Q: The target is a YppF family protein from Mesobacillus maritimus.

Target: MTVQELTCMFTQVRKHTPEHVNELLDFAKRAYVQNEISFNDYRSLMRELELQGAVTPEDLKQLSQDVFF

Starting antibody Fv, numbered sequentially along each chain: VH: QVQLVQSGAEVKKPGASVKVSCKASGYTFTDYFFVWVRQAPGQGLEWMGDLMDDPRNIFYSENFKGRVTMTRDTSTSTVYMELSSLRSEDTAVYYCAREEEDNPALHHWGQGTLVTVSS VL: DIQMTQSPSSLSASVGDRVTITCQASQDISSELSWYQQKPGKAPKLLIYYANKLADGVPSRFSGSGSGQDYTLTISSLQPEDFATYYCLQSYRIPLTFGQGTKLEIK

In silico complex, binder last:
């Protein structure tokens, strides 16, 4: 699973794009706890979010737009 | 290529601690999960834990949670596993392993470190 | 905790034989399963990930299959270098758990 896919899931569930990376981190943790994603998926997402470093609200908005368009 | 080189064999007495190192080379060290796995003589493989830079991404097996600490040093590209209050049943080979970029399977393994706990 | 049960625990076979090893999870693990080969005195080596994907540098005689709770490793034509112990690993949920291992011996 990619951060783009996670952002798409977030936007579909919450009805808005994520405004901060912490929202994606919290969403991924909830998804793992709720059995919506595997631990492998969780590790991949955490690694991708860390590789991107601090993700700004603008970056999150762009990621959401790329997935839908 | 990715190489994981572990510290040498250790002999310890019961009640002591051991700290095994795993030095990574051949790539940018950061942004990967490292996994510690052990194998007692003649036995199978046992997951001990996973770690990444963020402290929220350190996961310990409950069999070891009270006795195991996993850390990393980015300046030396080294991960560590420390096991305290050693018992004879902790005699095992300890492996570090690393996931790959496109999937979290254990693609890269250290050579293993034998820890012998005896009186 | 997810238990992984391998069958058989050991097996003897001849060079050229087709060999199958199974791994059963105590719950659905959604193909989050990998297979490892270990030779005496050596670290494990990844063979298969995501149940059926061959790792780089692994001979094509190795293949994986299965879904849900039931997974299989197949060696289509056994070679002398394939005598080893084989482990499955689930990474669907922590704690990560290995199967108990299958020792493959020469007949």
């Amino acid at each position: 699973m990619t951060v783009q896919e996670l952002t798409c899931m977030f936007t579909q569930v919450r009805k808005h794009t994520p405004e901060h990376v912490n929202e994606l981190l919290d969403f991924a943790k909830r998804a793992y706890v709720q059995n919506e994603i595997s631990f492998n998926d969780y590790r991949s997402l955490m690694r991708e979010l860390e590789l991107q470093g601090a993700v700004t609200p603008e970056d999150l908005k762009q990621l959401s737009q790329d997935v839908f368009f | 290529q990715v190489q994981l080189v572990q510290s040498g064999a250790e002999v310890k007495k019961p009640g002591a601690s051991v700290k095994v190192s795993c030095k990574a080379s051949g790539y940018t060290f950061t942004d990967y999960f490292f996994v510690w796995v052990r194998q007692a003589p003649g036995q199978g493989l046992e997951w001990m834990g996973d770690l990444m830079d963020d402290p929220r991404n350190i996961f310990y097996s409950e069999n070891f949670k009270g006795r195991v600490t996993m850390t990393r040093d980015t300046s030396t590209s080294t991960v560590y596993m420390e096991l305290s209050s050693l018992r004879s049943e902790d005699t095992a080979v300890y492996y570090c392993a690393r996931e790959e970029e496109d999937n979290p399977a254990l693609h890269h393994w250290g050579q293993g470190t034998l820890v012998t706990v005896s009186s | 905790d997810i238990q992984m049960t391998q069958s058989p625990s050991s097996l003897s076979a001849s060079v050229g034989d087709r060999v199958t090893i199974t791994c059963q999870a105590s719950q659905d693990i959604s193909s989050e399963l990998s297979w490892y080969q270990q030779k005496p005195g050596k670290a494990p080596k990844l063979l298969i990930y995501y149940a059926n994907k061959l790792a780089d540098g692994v001979p094509s005689r190795f293949s994986g299959s299965g879904s849900g709770q039931d997974y299989t490793l197949t060696i289509s034509s056994l070679q002398p270098e394939d005598f080893a112990t084989y482990y499955c690993l689930q990474s669907y949920r922590i704690p990560l758990t290995f199967g108990q291992g299958t020792k493959l011996e020469i007949k």

A: The structures and binding outcomes are all computational estimates, and none has been measured.

Q: What comes of changing heavy Pro55 to Ser and light Tyr92 to Asp?

A: Pro55 has no steady target contact; Tyr92 packs against target Ser38 and shares a backbone hydrogen bond with target Phe39. The pair ranks higher and becomes the reference, the design that later steps build on and are compared with. Asp92 keeps only the backbone bond, Ser55 stays unengaged, and heavy Arg56 trades proximity to target Lys29 for contact with target Leu25, perhaps easing repulsion.

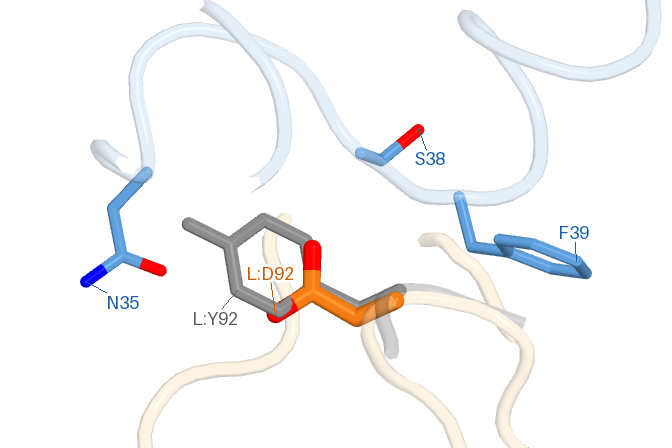
Light Tyr92 to Asp beside target Asn35, Ser38 and Phe39, with the old side chain gray, the new orange and the target blue. Each close-up shows one of several predicted models, with close polar atoms joined by dashes; the text goes by what most predictions agree on, which may be fewer bonds.

Q: And heavy Phe33 to Tyr with light Asp92 to Tyr?

A: Phe33 lies against target Arg43 and Met46; Asp92 bonds to target Phe39. This step is inferior by the score. Tyr92 regains target Ser38, but Tyr33 loses Met46, possibly the more valuable, hydrophobic contact.

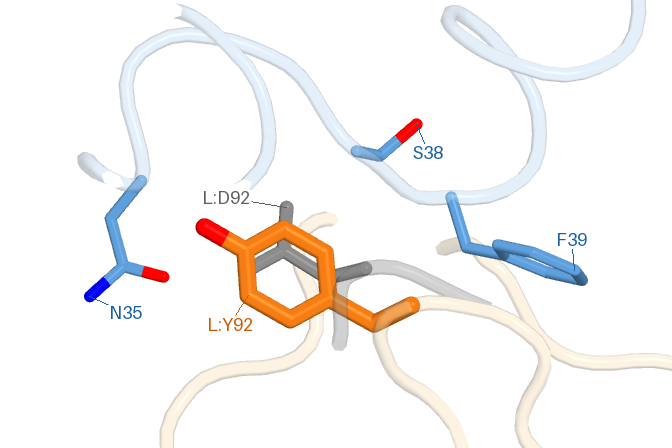
Light Asp92 to Tyr beside target Asn35, Ser38 and Phe39.

Q: What about heavy Phe33 to Asn, light Asp92 to Gly and light Ile94 to Gly?

A: The first two hold the contacts just described, and Ile94 touches target Tyr32 and Phe39. The variant ranks far lower, with no reliable pose. Lost hydrophobic bulk and a floppier loop may contribute.

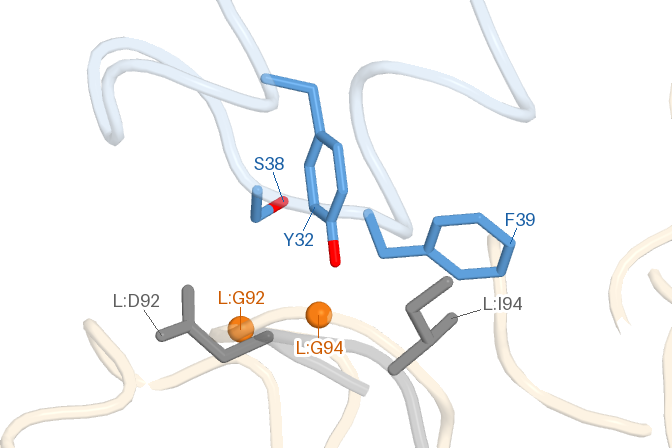
Light Ile94 to Gly and Asp92 to Gly, overlaid on the earlier pose, near target Tyr32, Ser38 and Phe39.

Q: How do heavy Asp31 to Ser, Phe33 to Trp and Pro104 to Ile fare?

A: On the target, Asp31 grazes Arg47 and Leu51, Phe33 meets Arg43 and Met46, and Pro104 touches Asn40. The combination is expected to enhance affinity and becomes the reference. Ser31 contacts Leu51 and bonds through its backbone to Arg47. Trp33 adds target Tyr42 and a hydrogen bond to the Arg43 backbone, which phenylalanine's ring cannot donate. Ile104 adds target Ser44. Any of these could help.

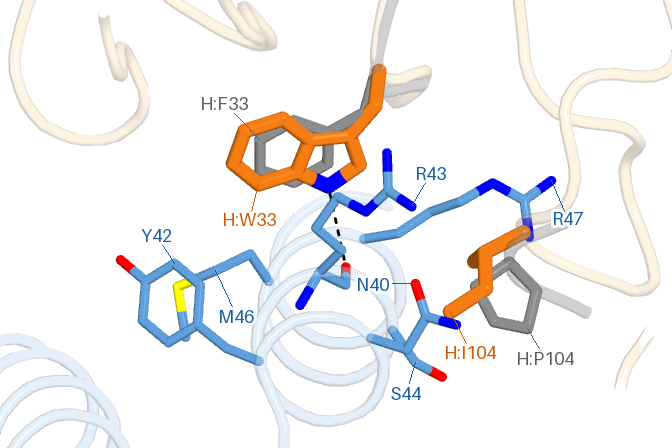
Heavy Phe33 to Trp and Pro104 to Ile among target Asn40, Tyr42, Arg43, Ser44 and Met46.

Q: What of heavy Asp50 to Gln, heavy Phe59 to Gly and light Ile94 to Leu?

A: All three original residues touch target Phe39, and Asp50 forms a salt bridge with target Arg43. The step is computed to be strongly unfavorable. No dependable pose emerges, plausibly because a charge and an aromatic ring vanish together.

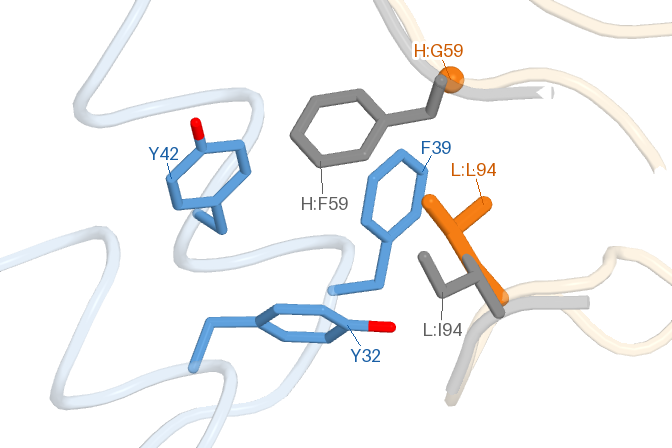
Light Ile94 to Leu and heavy Phe59 to Gly near target Tyr32, Phe39 and Tyr42.

Q: And heavy Phe59 to Leu, light Ser91 to Trp and light Leu96 to Val?

A: Phe59 contacts target Phe39 and Tyr42, Ser91 pairs backbones with target Asn40, and Leu96 touches Phe39. This ranks far lower. Trp91 adds packing, but Leu59 and heavy Trp33 both lose Tyr42, which may outweigh it.

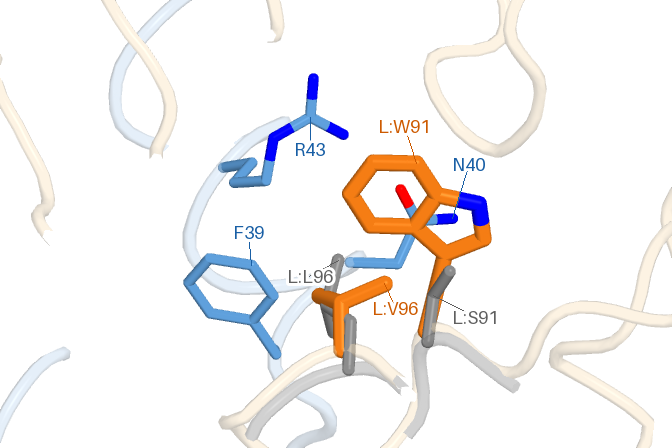
Light Ser91 to Trp and Leu96 to Val beside target Phe39, Asn40 and Arg43.

Q: What happens with heavy Arg56 to Ile, light Ser91 to His and light Arg93 to Asn?

A: On the target, Arg56 touches Leu25 and bridges to Asp26, Ser91 holds Asn40, and Arg93 hydrogen-bonds to Tyr32, Asn35 and Ile37. The substitutions are expected to reduce affinity sharply. The pose shifts, Ile56 reaches target Lys29, Leu60 and Leu63, His91 loses Asn40, and Asn93 bonds only to Tyr32. The light chain's lost hydrogen bonds probably matter.

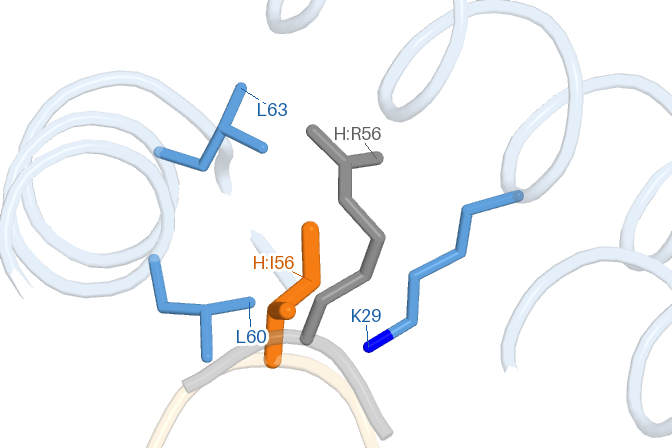
Heavy Arg56 to Ile near target Lys29, Leu60 and Leu63, with the old binder overlaid on the new pose.

Q: How about heavy Ser31 to Asp, light Ser91 to Asp and light Ile94 to Val?

A: Ser31 contacts target Arg47 and Leu51, Ser91 target Asn40, and Ile94 target Tyr32 and Phe39. The result ranks lower. Asp91 gains a salt bridge to target Arg43, perhaps outweighed by Asp31 approaching negatively charged target Glu50 and the shorter Val94 losing its Tyr32 packing.

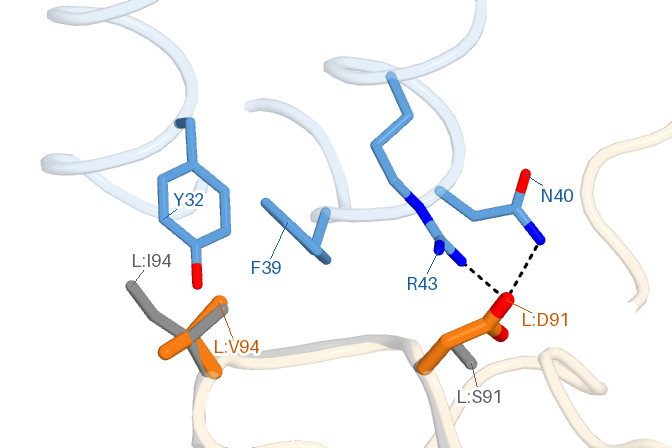
Light Ser91 to Asp and Ile94 to Val beside target Tyr32, Phe39, Asn40 and Arg43.

Q: And heavy Phe59 to Tyr, light Glu32 to Ile and light Ile94 to Phe?

A: Phe59 and Ile94 share target Phe39; Glu32 hydrogen-bonds to target Ser38 and Asn40. By the score this is far inferior, and its placement is uncertain. Crowding around Phe39 and lost polar bonds are possible causes.

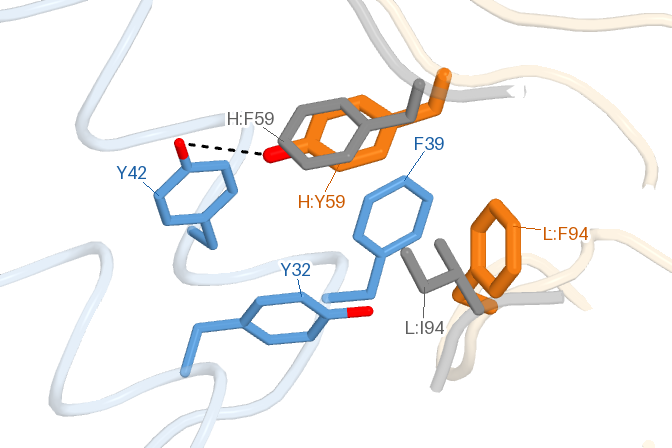
Heavy Phe59 to Tyr and light Ile94 to Phe near target Tyr32, Phe39 and Tyr42.

Q: What of heavy Phe59 to Gly, heavy Glu101 to Asp and light Glu32 to Asp?

A: On the target, Phe59 covers Phe39 and Tyr42, Glu101's backbone bonds to Arg47, and Glu32 holds Ser38 and Asn40. The variant ranks far lower. Both aspartates keep those bonds and Asp101 adds a salt bridge to Arg47, so the missing ring seems the likeliest cause.

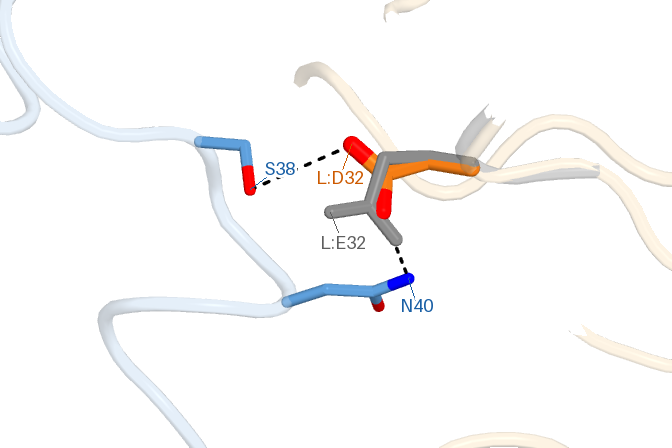
Light Glu32 to Asp beside target Ser38 and Asn40, with the old binder overlaid on the new pose.

Q: How do heavy Ile104 to Leu, light Glu32 to Tyr and light Ile94 to Leu compare?

A: On the target, Ile104 touches Asn40 and Ser44, Glu32 bonds to Ser38 and Asn40 near Asp41, and Ile94 meets Tyr32 and Phe39. The step is computed to be unfavorable. The new tyrosine bonds to Asp41 instead, Leu104 swaps Ser44 for target Arg43, and Leu94 stops packing against target Tyr32. Even among isomers, shape may matter.

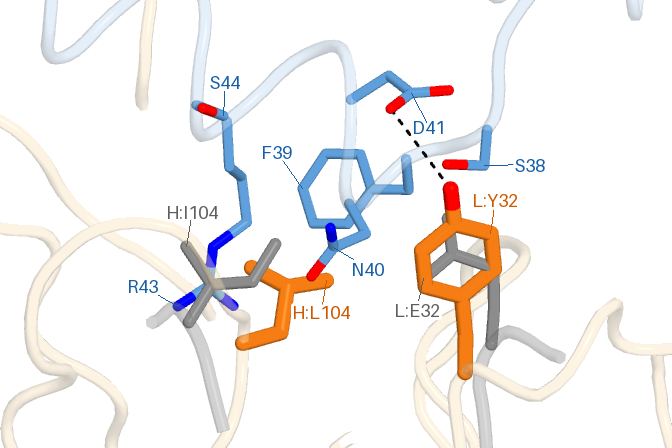
Light Glu32 to Tyr and heavy Ile104 to Leu among target Ser38, Asn40, Asp41, Arg43 and Ser44.

Q: And heavy Met52 to Leu, heavy Phe59 to Asn and light Ile94 to Tyr?

A: Met52 spans target Met46, Arg47 and Glu50; the other two share target Phe39. This is far inferior by the score. In a shifted pose Tyr94 makes broad contact, but Leu52 loses Glu50 and Asn59 leaves for target Lys29 and Phe69. The new contacts apparently cannot replace the original packing.

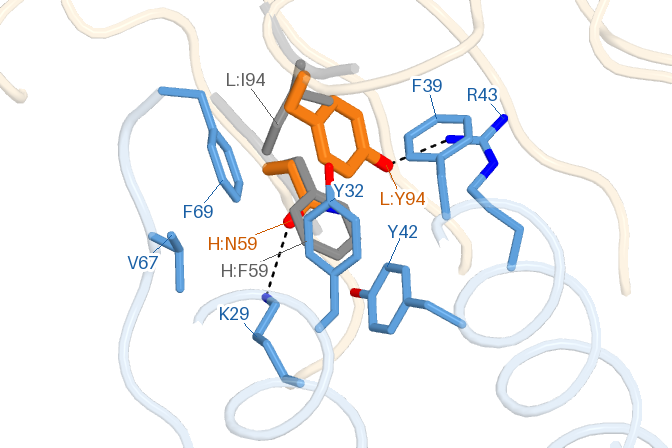
Light Ile94 to Tyr and heavy Phe59 to Asn near target Lys29, Phe39, Tyr42 and Phe69, with the old binder overlaid on the new pose.

Q: What about heavy Asn57 to Arg, heavy Glu99 to Asp and light Leu96 to Gln?

A: On the target, Asn57 bonds to Tyr42 and touches Met46, Glu99 bridges to Arg47, and Leu96 contacts Phe39. The variant is superior by the score and becomes the reference. Arg57 exchanges the Tyr42 bond for a salt bridge with target Glu50, Asp99 keeps its bridge, and Gln96 adds a hydrogen bond to target Arg43. Better polar pairing is a likely reason, though no substitution is isolated.

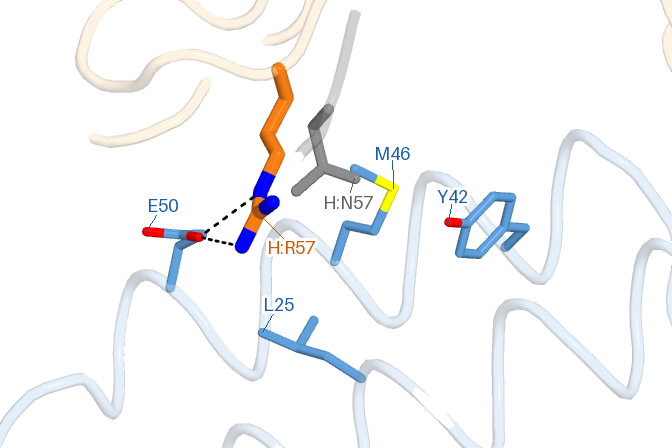
Heavy Asn57 to Arg beside target Leu25, Tyr42, Met46 and Glu50.

Q: What comes of heavy Ser31 to Asp, Arg57 to Lys and Asp99 to Glu?

A: Ser31 touches target Arg47 and Leu51; Arg57 and Asp99 bridge to target Glu50 and Arg47, respectively. The step is expected to reduce affinity greatly. Both bridges survive, but Asp31 again nears Glu50 and heavy Met52 loses target Met46. Repulsion may contribute, though the contacts hardly explain so large a drop.

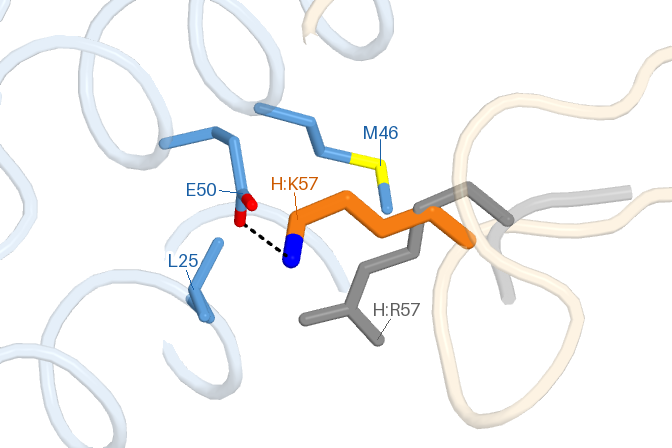
Heavy Arg57 to Lys beside target Leu25, Met46 and Glu50.

Q: And heavy Trp33 to Tyr, heavy Ile104 to Pro and light Gln96 to His?

A: All three original residues contact target Arg43, with Trp33 and Gln96 forming hydrogen bonds. This ranks far lower. Both bonds disappear, Tyr33 again misses target Met46, and Pro104 touches only target Asn40, suggesting a looser grip on this helix.

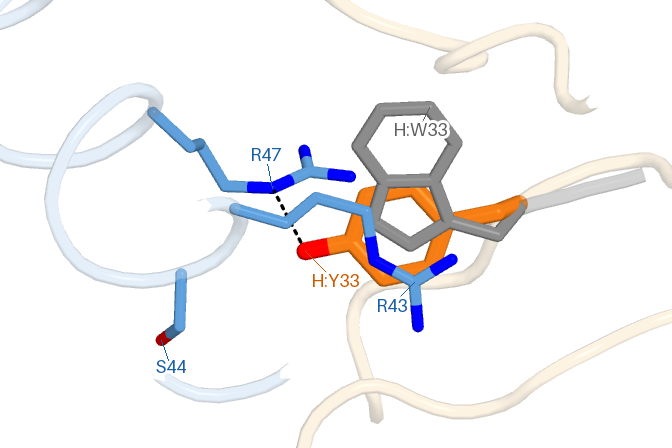
Heavy Trp33 to Tyr near target Arg43, Ser44 and Arg47, with the old binder overlaid on the new pose.

Q: How about heavy Arg57 to Ile with light Ser91 to Tyr?

A: Arg57 contacts target Met46 and Glu50; Ser91 bonds to the backbone of target Asn40. The pair is computed to be highly unfavorable. The pose moves, Ile57 keeps only Met46, and Tyr91 loses the backbone bond, perhaps because its ring fits poorly.

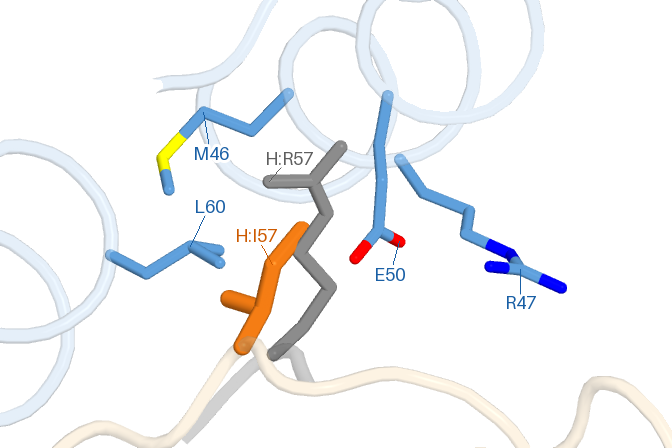
Heavy Arg57 to Ile near target Met46, Arg47 and Glu50, with the old binder overlaid on the new pose.

Q: What of heavy Asp50 to Gln, heavy Asn103 to Ser and light Ser91 to Met?

A: Asp50 bridges to target Arg43, Asn103 brushes target Arg47, and Ser91 holds target Asn40. The variant ranks far lower and cannot be placed reliably. Neutralizing Asp50 is again a suspect.

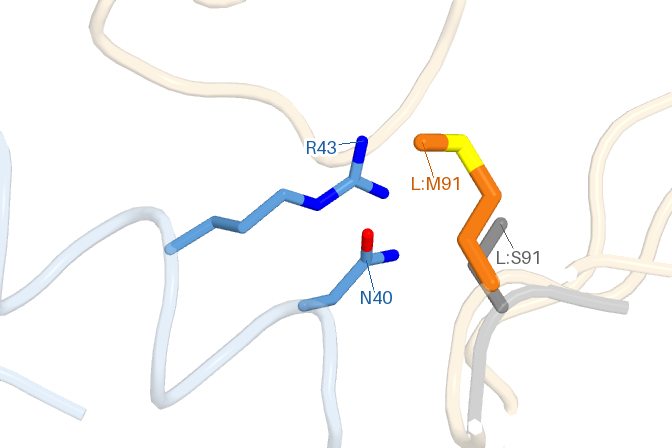
Light Ser91 to Met, overlaid on the earlier pose, near target Asn40 and Arg43.

Q: And heavy Thr30 to Phe, heavy Ser31 to Trp and light Arg93 to Pro?

A: On the target, Thr30 grazes Leu51, Ser31 touches Arg47 and Leu51, and Arg93 bonds to Tyr32 and Asn35. This step is far inferior by the score, with no trustworthy pose. The large rings may clash, and proline cannot supply arginine's hydrogen bonds.

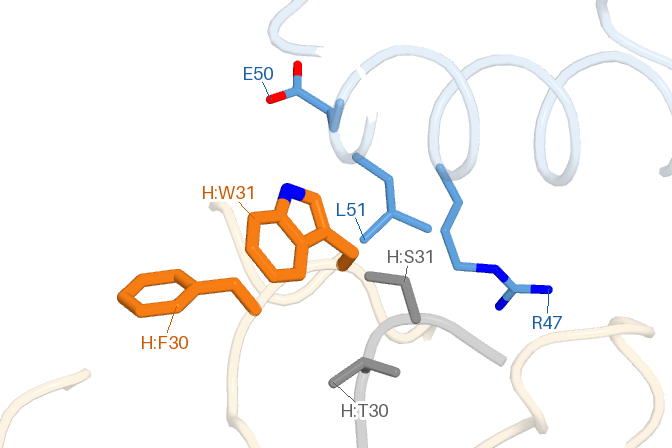
Heavy Ser31 to Trp and Thr30 to Phe near target Arg47, Glu50 and Leu51.

Q: Which design ranks highest overall?

A: The one carrying heavy Ser31, Trp33, Ser55, Arg57, Asp99 and Ile104 with light Asp92 and Gln96. It ranks far above the start, and its predicted interface is confident.

Its sequence: VH: QVQLVQSGAEVKKPGASVKVSCKASGYTFTSYWFVWVRQAPGQGLEWMGDLMDDSRRIFYSENFKGRVTMTRDTSTSTVYMELSSLRSEDTAVYYCARDEEDNIALHHWGQGTLVTVSS VL: DIQMTQSPSSLSASVGDRVTITCQASQDISSELSWYQQKPGKAPKLLIYYANKLADGVPSRFSGSGSGQDYTLTISSLQPEDFATYYCLQSDRIPQTFGQGTKLEIK

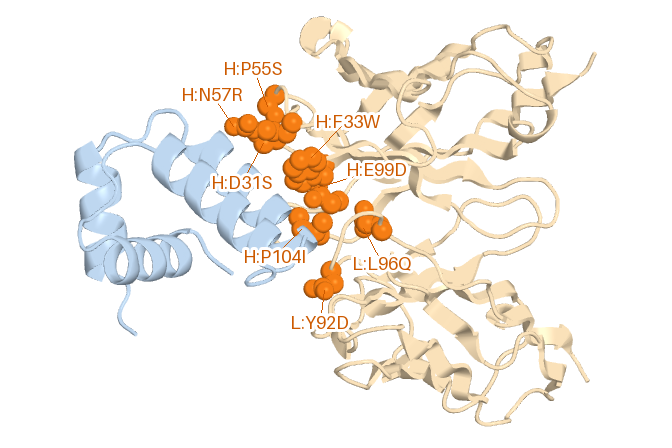
The final complex, with the target pale blue, the binder pale orange and side chains that differ from the start as orange spheres.

Q: What does this target want from a binder?

A: The predictions favor complementary charges along its helix: acidic heavy Asp50 and Asp99 for target Arg43 and Arg47, and basic heavy Arg57 for target Glu50. Heavy Trp33 and light Gln96 combine packing with hydrogen bonds to Arg43. Hydrophobic heavy Phe59 and light Ile94 cover target Phe39, while heavy Met52 and Ile104 line the helix. Light Glu32, light Arg93 and the backbone of light 91 and 92 hydrogen-bond to the target from Tyr32 to Asn40.

They disfavor an acid at heavy 31, neutralizing heavy Asp50, enlarging light Ser91, and replacing heavy Phe59 or light Ile94. Because the substitutions come in groups, each of these preferences remains an inference.